Target, the bacterial ATP-dependent Clp protease adapter protein ClpS: MAAPLTPAHAADLPGETRTLPAPQAEGSTRLDRPWKVVVWDDPINLMSYVAYVFQRLFGFSAEVANRKMREVHEEGSSVVATEARERAEFFVSRLHAYGLQATLEKVES

Starting antibody Fv, with heavy (HC) and light (LC) chains each numbered sequentially: VH: EVQLVQSGAEVKKPGSSVKVSCKASGGTSSGTIVSWVRQAPGQGLEWMGGIILIIGKANYAQKFQGRVTITADESTSTAYMELSSLRSEDTAVYYCARMDFHYDSAKEGSFSWGQGTLVTVSS VL: NFMLTQPHSVSESPGKTVTISCTRSSGSISRGSFYWYQQRPGSAPTTVIYRRNYRASGVPDRFSGSIDSSSNSASLTISGLKTEDEADYYCQSRDNSTGNVVFGGGTKLTVL

Here is the predicted structure of the unmutated complex.
């Protein structure tokens, strides 16, 4: 049986474009990107919506987005990016704008 | 610290509706969820539903689907829970609860509960 | 569709350590977030533990939360027990597939 339609319809924030900044490349040293962007589960958002936001904001493939989404819902949280502080704060702000719970955490030394 | 002040106690007849308010002082709406939880006399806590303030999206416990509506008015920093078709089993203290997280999760989370609103349903 | 089962009551002397269990009836407890709430008589609840083992702001470090996957249970541990810890304690978790929030039945802690 086919899954319910994805929220390709009017679920996005009004007026938002698809030109969000890409996350920094994973090849940077850990000292350059000491901040994890962590998304936490919530009792309101559907799994398909969470995966959709991950694709739109971080440019994940559907496979990666679904894996990260399952980490959120099954483990309670998922690390979706590792960045310098200013970019991590930017992504947390964007996740909050989509209605997801998100924080930044410094990578432990 | 965010303080939550709820509307006063109400006495209602079966079949009517009640709308409980929960006004916040301070805090931000970023990433904030407001939940509604009730407690019947001598009983435990029961989740009714919640709302993500920034997008106005609500979800409800299956038991209350169709009878409960949760809304928010950002201009007054107030969340509302309306329960319709009241029955004597709905007699309870109704709480709002709010979770506020710092951007830096190394800091402790901030949680607030309203003082509770007693709703008595009697003929 | 699961239940969280807590003992109805526990008691312990001041200064000692008590553990309150919360067992999930189906599905793995290692999935999703867990919360613990304290409710003193006549008062609104307060949040003690969020997201399994993080203490809420203002909660003393003698309160801790843990998960035991083998028994499919969560635990709230209170060391250095004080008379002010006498309260009802509730665990809470979320069903990932439905979004439902489930509370345990509550545990009355008596400090003798």
């Amino acid at each position: 049986m086919a899954a319910p339609l994805t929220p390709a319809h009017a679920a996005d924030l009004p007026g938002e474009t698809r030109t969000l900044p890409a996350p920094q490349a994973e090849g940077s040293t850990r000292l350059d990107r000491p901040w994890k962007v962590v998304v936490w589960d919530d009792p309101i958002n559907l799994m398909s919506y969470v995966a959709y936001v991950f694709q739109r904001l971080f440019g994940f493939s559907a496979e990666v987005a679904n894996r990260k989404m399952r980490e959120v819902h099954e483990e309670g949280s998922s690390v979706v990016a590792t960045e310098a502080r200013e970019r991590a704060e930017f992504f947390v702000s964007r996740l909050h704008a989509y209605g997801l719970q998100a924080t930044l955490e410094k990578v432990e030394s | 610290e965010v303080q939550l002040v709820q509307s006063g106690a109400e006495v209602k007849k079966p079949g009517s509706s009640v709308k409980v308010s929960c006004k916040a002082s301070g805090g931000t709406s970023s990433g904030t969820i407001v939940s509604w939880v009730r407690q019947a006399p001598g009983q435990g806590l029961e989740w009714m539903g919640g709302i993500i303030l920034i997008i106005g999206k609500a979800n409800y416990a299956q038991k209350f689907q169709g009878r409960v509506t949760i809304t928010a008015d950002e201009s007054t920093s107030t969340a509302y829970m309306e329960l319709s078709s009241l029955r004597s089993e709905d007699t309870a203290v109704y709480y709002c609860a709010r979770m506020d997280f710092h951007y830096d999760s190394a800091k402790e989370g901030s949680f607030s509960w309203g003082q509770g609103t007693l709703v008595t349903v009697s003929s | 569709n699961f239940m969280l089962t807590q003992p109805h009551s526990v008691s312990e002397s001041p200064g000692k350590t008590v553990t309150i269990s919360c067992t999930r009836s189906s599905g793995s407890i290692s999935r999703g977030s867990f919360y613990w709430y304290q409710q003193r008589p006549g008062s609104a609840p307060t949040t003690v533990i969020y997201r399994r083992n993080y203490r809420a702001s203002g909660v003393p470090d003698r309160f801790s939360g843990s998960i035991d996957s083998s028994s499919n249970s969560a635990s709230l541990t209170i060391s250095g027990l004080k008379t002010e810890d006498e309260a009802d304690y509730y665990c809470q978790s979320r069903d990932n597939s439905t979004g439902n929030v489930v509370f345990g039945g509550g545990t009355k802690l008596t400090v003798l």

All structures were predicted, and effects on binding were computed from their interfaces rather than measured.

## Mutant 1

With HC Ile54Leu/HC Tyr103Val/LC Asn96Gly, computed binding went up, and this became the working design. In CDR-H2, Leu54 packed against target His96, which isoleucine had only grazed. In CDR-L3, Gly96 exchanged asparagine's contacts with target His73 for a main-chain hydrogen bond to target Met47. In CDR-H3, Val103 gave up tyrosine's packing on target Val92 and Leu104 and its backbone bond to the latter. The pose shifted, and no single replacement could be credited.

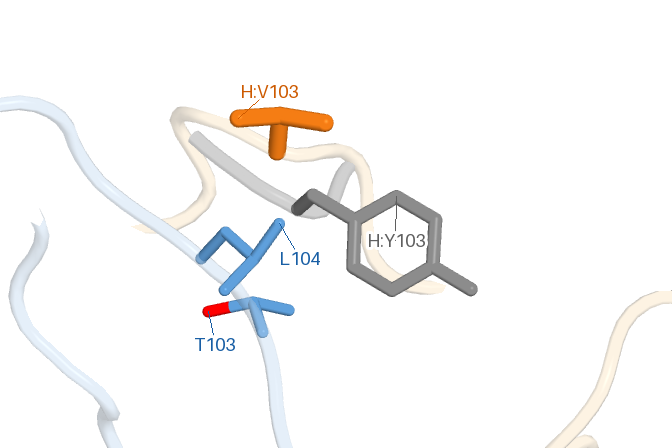
HC Tyr103Val near target Thr103 and Leu104, with the earlier binder superposed on the new pose (old side chain gray, new orange, target residues blue). The close-ups each come from a single predicted structure, whose polar contacts are dashed; the text counts only contacts that most of the models share.

## Mutant 2

HC Ile55Glu was predicted to bind more weakly than the working design. The CDR-H2 isoleucine had rested on target Gly99, whereas glutamate only skimmed target Ala97 and Tyr98. As the pose moved, HC Ile52 left target Ile44 and HC Lys57 lost its hydrogen bond to target Asn45. A carboxylate was probably a poor substitute for nonpolar packing here.

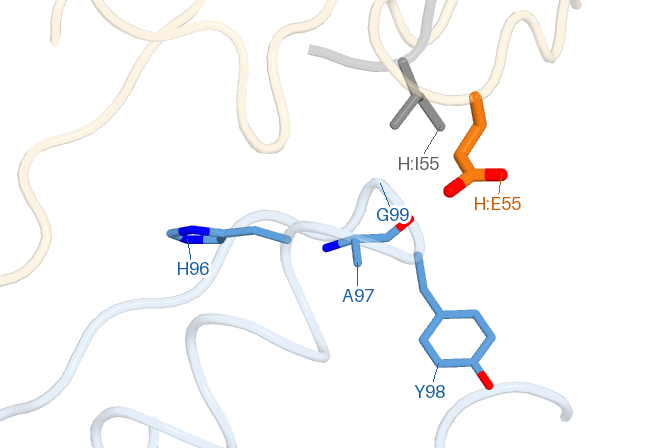
HC Ile55Glu beside target His96, Ala97, Tyr98 and Gly99.

## Mutant 3

HC Lys57Tyr/HC Ala106Tyr/LC Arg51Phe lowered computed binding. In CDR-H2, Tyr57 lost lysine's contacts with target Ile44 and Asn45. Ala106 in CDR-H3 and Arg51 in CDR-L2 had both lain against target Trp40, but neither aromatic successor did, and LC Phe51 sat on target Asp41 instead. The added rings may have fitted poorly, although the shifted pose obscured their separate effects.

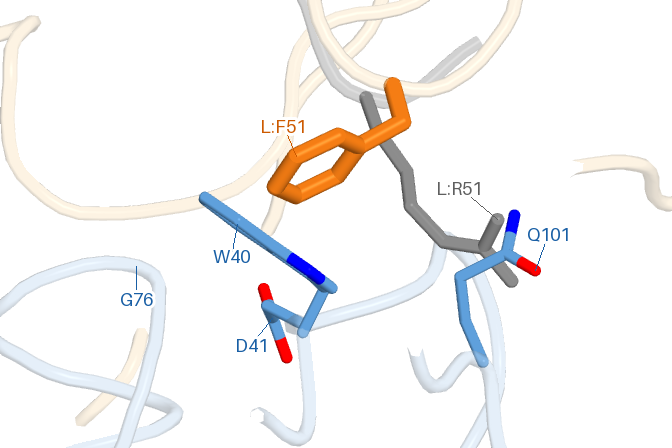
LC Arg51Phe with target Trp40, Asp41, Gly76 and Gln101, the earlier binder overlaid on the new pose.

## Mutant 4

LC Gly96Ser/LC Val101Thr left computed binding essentially unchanged and was not adopted. Within CDR-L3, Ser96 packed against target His73 in place of glycine's backbone bond to target Met47, while Thr101 lost valine's marginal contact with target Pro43. The gains and losses may have offset one another.

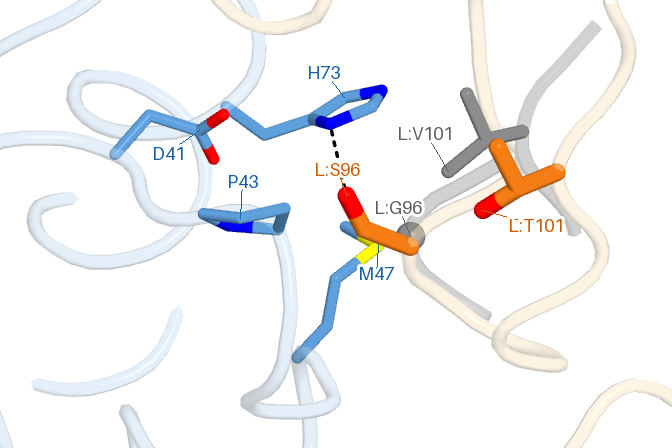
LC Gly96Ser/LC Val101Thr with target Asp41, Pro43, Met47 and His73.

## Mutant 5

For LC Arg94Gln/LC Thr98Ser, computed binding went down. Arg94 in CDR-L3 had formed a salt bridge with target Asp41 and hydrogen bonds to the backbone of target Asp42 and Asn45. Glutamine still bonded to that loop and packed against target Pro43, but could not pair charges. LC residue 98 hardly reached target Leu46 in either form, making the lost salt bridge the likelier cause.

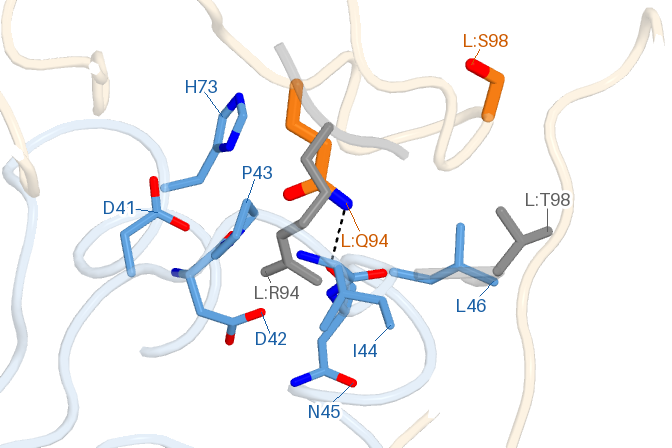
LC Arg94Gln/LC Thr98Ser with target Asp41 through Leu46 and His73.

## Mutant 6

HC Glu108Ser/LC Gly96Ser was predicted to bind more tightly and became the working design. Glu108 in CDR-H3 had made no lasting contact, and serine only brushed target Gln101. LC Ser96 traded the backbone bond to target Met47 for packing on target Met47 and His73 and a hydrogen bond to the latter. The pose shifted, bringing HC Phe101 onto target His96 and Gly99, and HC Leu54 onto target Ala97, so the benefit may have been indirect.

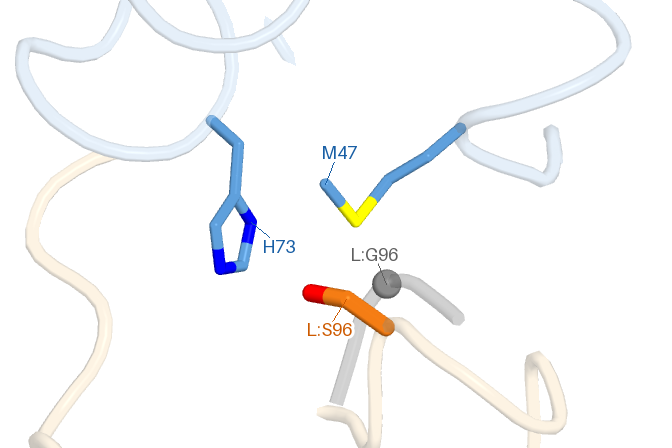
LC Gly96Ser beside target Met47 and His73.

## Mutant 7

HC Phe101Ser sent computed binding sharply down. The CDR-H3 phenyl ring had spanned target His96, Gly99, Leu100 and Gln101, where a helix gives way to a loop. Serine scarcely reached this surface, the pose changed, and HC Ser30 lost its hydrogen bond to target His96. A small polar side chain apparently could not replace the ring's broad packing.

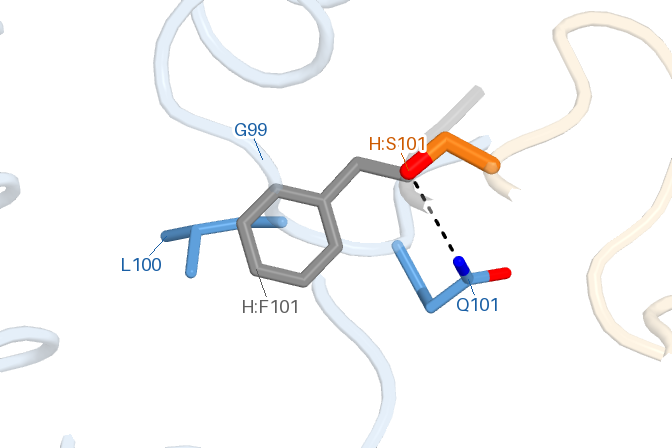
HC Phe101Ser with target Gly99, Leu100 and Gln101, the earlier binder superposed on the new pose.

## Mutant 8

HC Phe101Pro/HC Ser105Arg/LC Arg52Tyr was predicted to bind much more weakly. HC Pro101 made a backbone hydrogen bond to target His96 but lacked phenylalanine's packing. Arg105 in CDR-H3 lost serine's contact with target Thr103, and Tyr52 in CDR-L2 lost arginine's faint contact with target Glu75 and Gly76. In the altered pose, HC Val103 no longer bonded to target Leu104. Given mutant 7, removing the phenyl ring probably contributed.

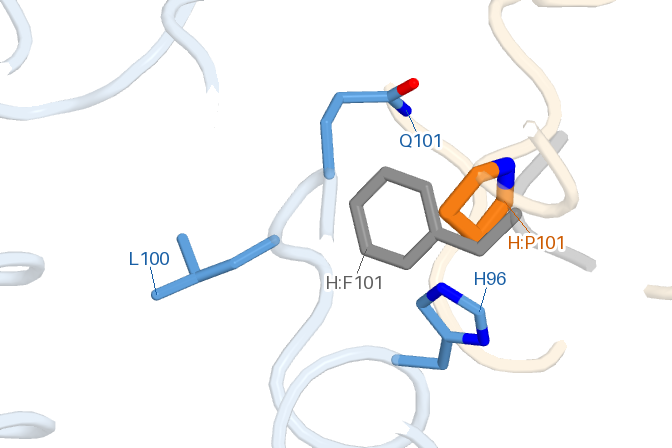
HC Phe101Pro with target His96, Leu100 and Gln101, the earlier binder overlaid on the new pose.

## Mutant 9

LC Ser96Gly raised computed binding and was carried forward. Glycine gave up serine's contacts with target His73 and restored the main-chain bond to target Met47, perhaps because it permits backbone conformations that other residues resist. LC Arg31 also gained a backbone bond to target Glu74. The new working design differed from mutant 1 only by HC Glu108Ser, showing that this replacement was favorable by itself.

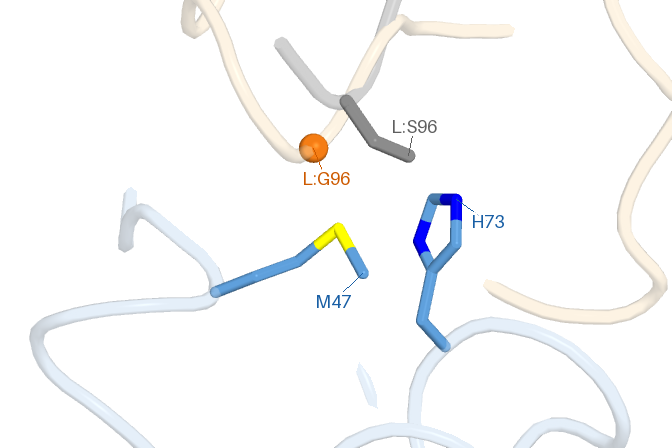
LC Ser96Gly beside target Met47 and His73.

## Mutant 10

With HC Val103Phe/LC Gly32Tyr, computed binding fell. HC Phe103 kept the backbone bond to target Leu104 and added packing there and on target Glu89, Val92, Ser93 and His96. In CDR-L1, however, Tyr32 replaced glycine's main-chain bond to target His73 with packing. Neighboring LC Arg31 lost its backbone bond, moved its salt bridge from target Glu75 to Glu74, and approached the like-charged target Arg70. This disturbance may have outweighed the added packing.

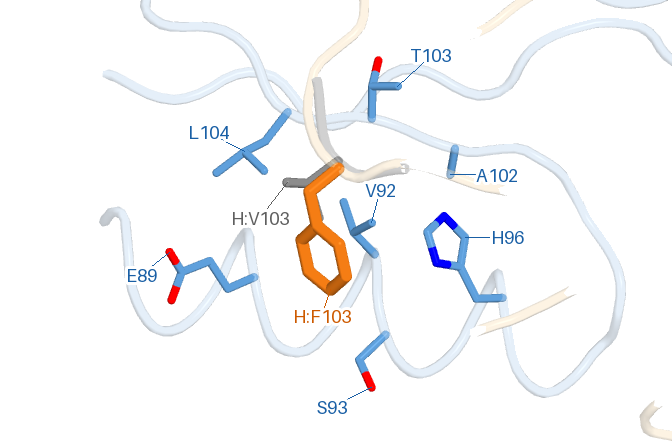
HC Val103Phe among target Glu89, Val92, Ser93, His96 and Leu104.

## Mutant 11

LC Arg31Gly/LC Arg51Lys/LC Thr98Val produced a large drop in computed binding. LC Gly31 bonded to target His73 through its backbone but forfeited the salt bridge to target Glu75. LC Lys51 stayed on target Trp40 without arginine's hydrogen bond to target Gln101, and LC residue 98 remained peripheral. The pose shifted, drawing HC Phe101 off target His96 and Gly99. Losing either arginine could have contributed.

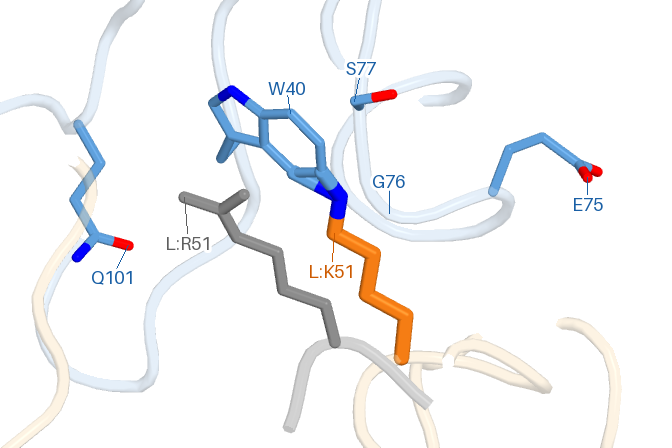
LC Arg51Lys with target Trp40, Glu75, Gly76, Ser77 and Gln101.

## Mutant 12

LC Gly99Asp was predicted to bind far more weakly. The CDR-L3 glycine had only grazed target Leu46, whereas aspartate packed against it and bonded to the backbone of target Met47. The binder was repositioned, however, and HC Ile52 moved from target Ile44 and Gly99 to target Tyr49. The local gains seemingly came at the expense of the wider fit.

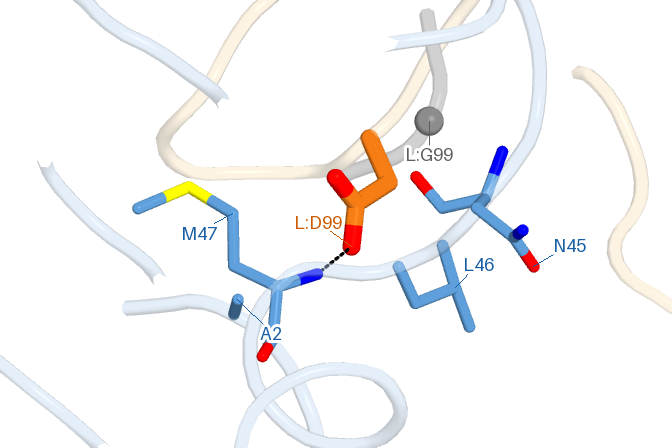
LC Gly99Asp near target Ala2, Asn45, Leu46 and Met47.

## Mutant 13

After HC Leu54Ile/HC His102Ser/LC Arg31Lys, computed binding went down. HC Ile54 lost leucine's packing on target Ala97, while residue 102 in CDR-H3 made only glancing contacts either way. Despite retaining the charge, LC Lys31 kept neither the salt bridge to target Glu75 nor the backbone bond to target Glu74. Arginine's reach and leucine's shape may both have mattered.

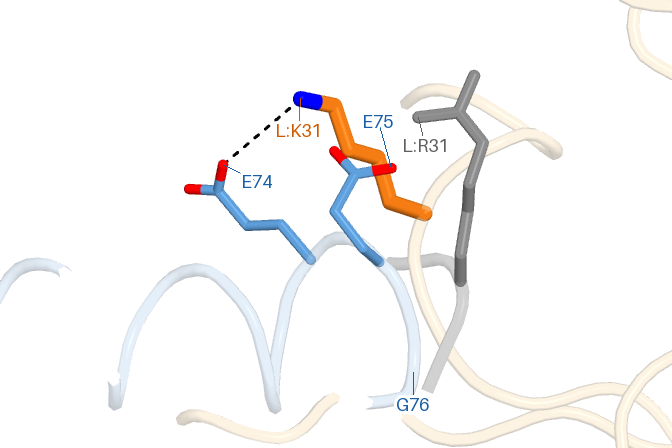
LC Arg31Lys beside target Glu74, Glu75 and Gly76.

## Mutant 14

LC Arg31His/LC Gly96Thr reduced computed binding. Histidine, shorter and mostly neutral, lost arginine's hold on target Glu74 and Glu75. Threonine lay against target Met47 and His73 without glycine's main-chain bond. LC Ser33 also lost hydrogen bonds to target Asp41 and Asp42. Either replacement could have been responsible.

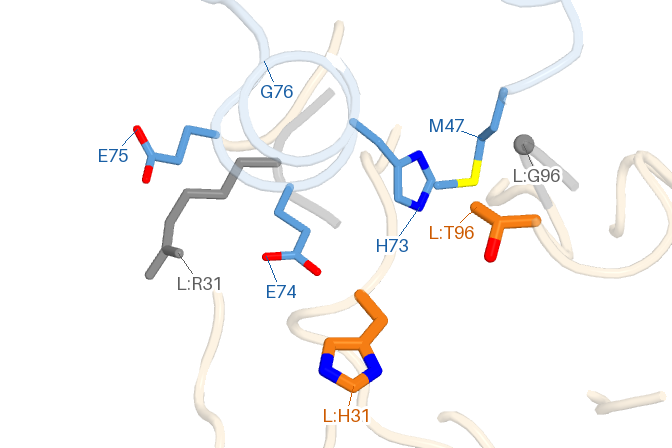
LC Arg31His/LC Gly96Thr with target Met47 and His73 through Gly76.

## Mutant 15

With HC Lys57Leu, computed binding fell steeply. Lysine had been only loosely associated with target Ile44, Asn45 and Tyr49, and leucine packed against the last, so local contacts did not explain the result. The cost may have arisen elsewhere: HC Met99 left target Gln101, and LC Ser33 lost hydrogen bonds to target Asp41 and Asp42.

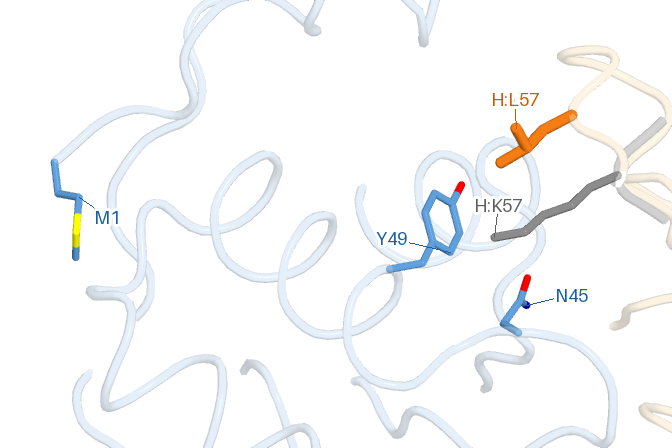
HC Lys57Leu near target Met1, Asn45 and Tyr49.

## Mutant 16

HC Phe101Tyr was predicted to bind much more weakly. Tyrosine preserved the ring's packing partners and added a hydrogen bond to the backbone of target Gly99. Yet the pose shifted, and LC Arg31 lost its main-chain bond to target Glu74. Accommodating the hydroxyl may have displaced the binder, although the contacts did not account for so large an effect.

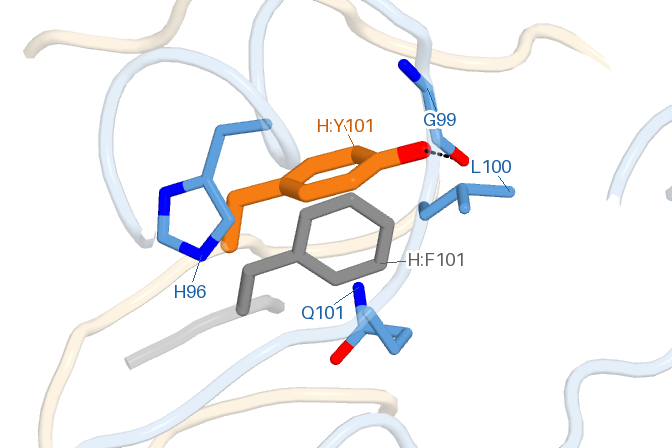
HC Phe101Tyr with target His96, Gly99, Leu100 and Gln101.

## Mutant 17

LC Gly96Thr alone greatly lowered computed binding. Threonine packed against and hydrogen-bonded to target His73, but the backbone bond to target Met47 disappeared. LC Ser33 also lost contacts with target Asp41, Asp42 and Pro43. Like asparagine and serine, threonine engaged target His73 instead of bonding to Met47, and its branched side chain probably disturbed the neighboring CDR-L1 as well.

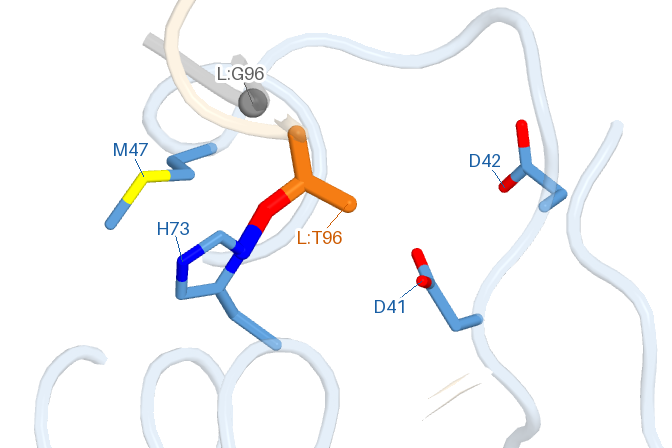
LC Gly96Thr with target Asp41, Asp42, Met47 and His73.

## Final design and predicted preferences

Mutant 9 was the best design overall. It carried HC Ile54Leu/HC Tyr103Val/HC Glu108Ser/LC Asn96Gly and was predicted to bind far more tightly than the starting Fv.

Final sequence: VH: EVQLVQSGAEVKKPGSSVKVSCKASGGTSSGTIVSWVRQAPGQGLEWMGGIILLIGKANYAQKFQGRVTITADESTSTAYMELSSLRSEDTAVYYCARMDFHVDSAKSGSFSWGQGTLVTVSS VL: NFMLTQPHSVSESPGKTVTISCTRSSGSISRGSFYWYQQRPGSAPTTVIYRRNYRASGVPDRFSGSIDSSSNSASLTISGLKTEDEADYYCQSRDGSTGNVVFGGGTKLTVL

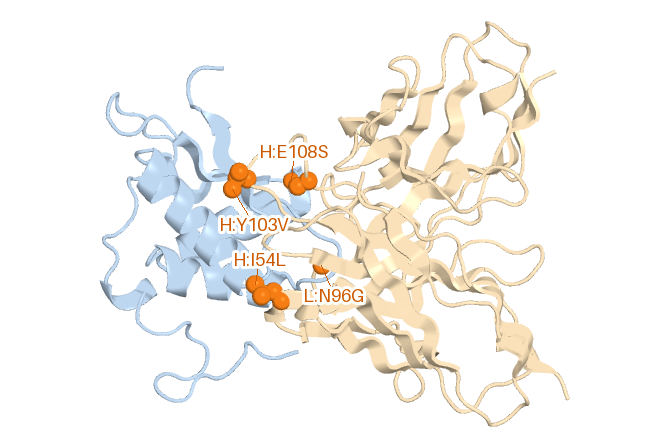
The final complex, with ClpS pale blue, the binder pale orange and side chains differing from the start as orange spheres.

On the heavy chain, the predictions favored nonpolar packing across target His96 to Gln101. Phenylalanine at HC 101 was central, supported by HC Ile52, Leu54 and Ile55, while HC Val103 paired with the backbone of target Leu104. Serine was preferred to glutamate at HC 108, and lysine to leucine at HC 57, despite little direct contact.

On the light chain, they favored arginines at LC 94 and LC 31, facing target Asp41 and Glu75, and at LC 51 against target Trp40, although these were only ever replaced in combinations. LC Ser33 hydrogen-bonded to target Asp41 and Asp42. Glycine suited LC 96, where it bonded to the backbone of target Met47, as well as LC 99 and possibly LC 32.

The predictions argued against shrinking or hydroxylating HC Phe101, introducing acidic residues at HC 55 or LC 99, and placing threonine at LC 96. Extra local contacts generally did not pay when established contacts elsewhere were lost.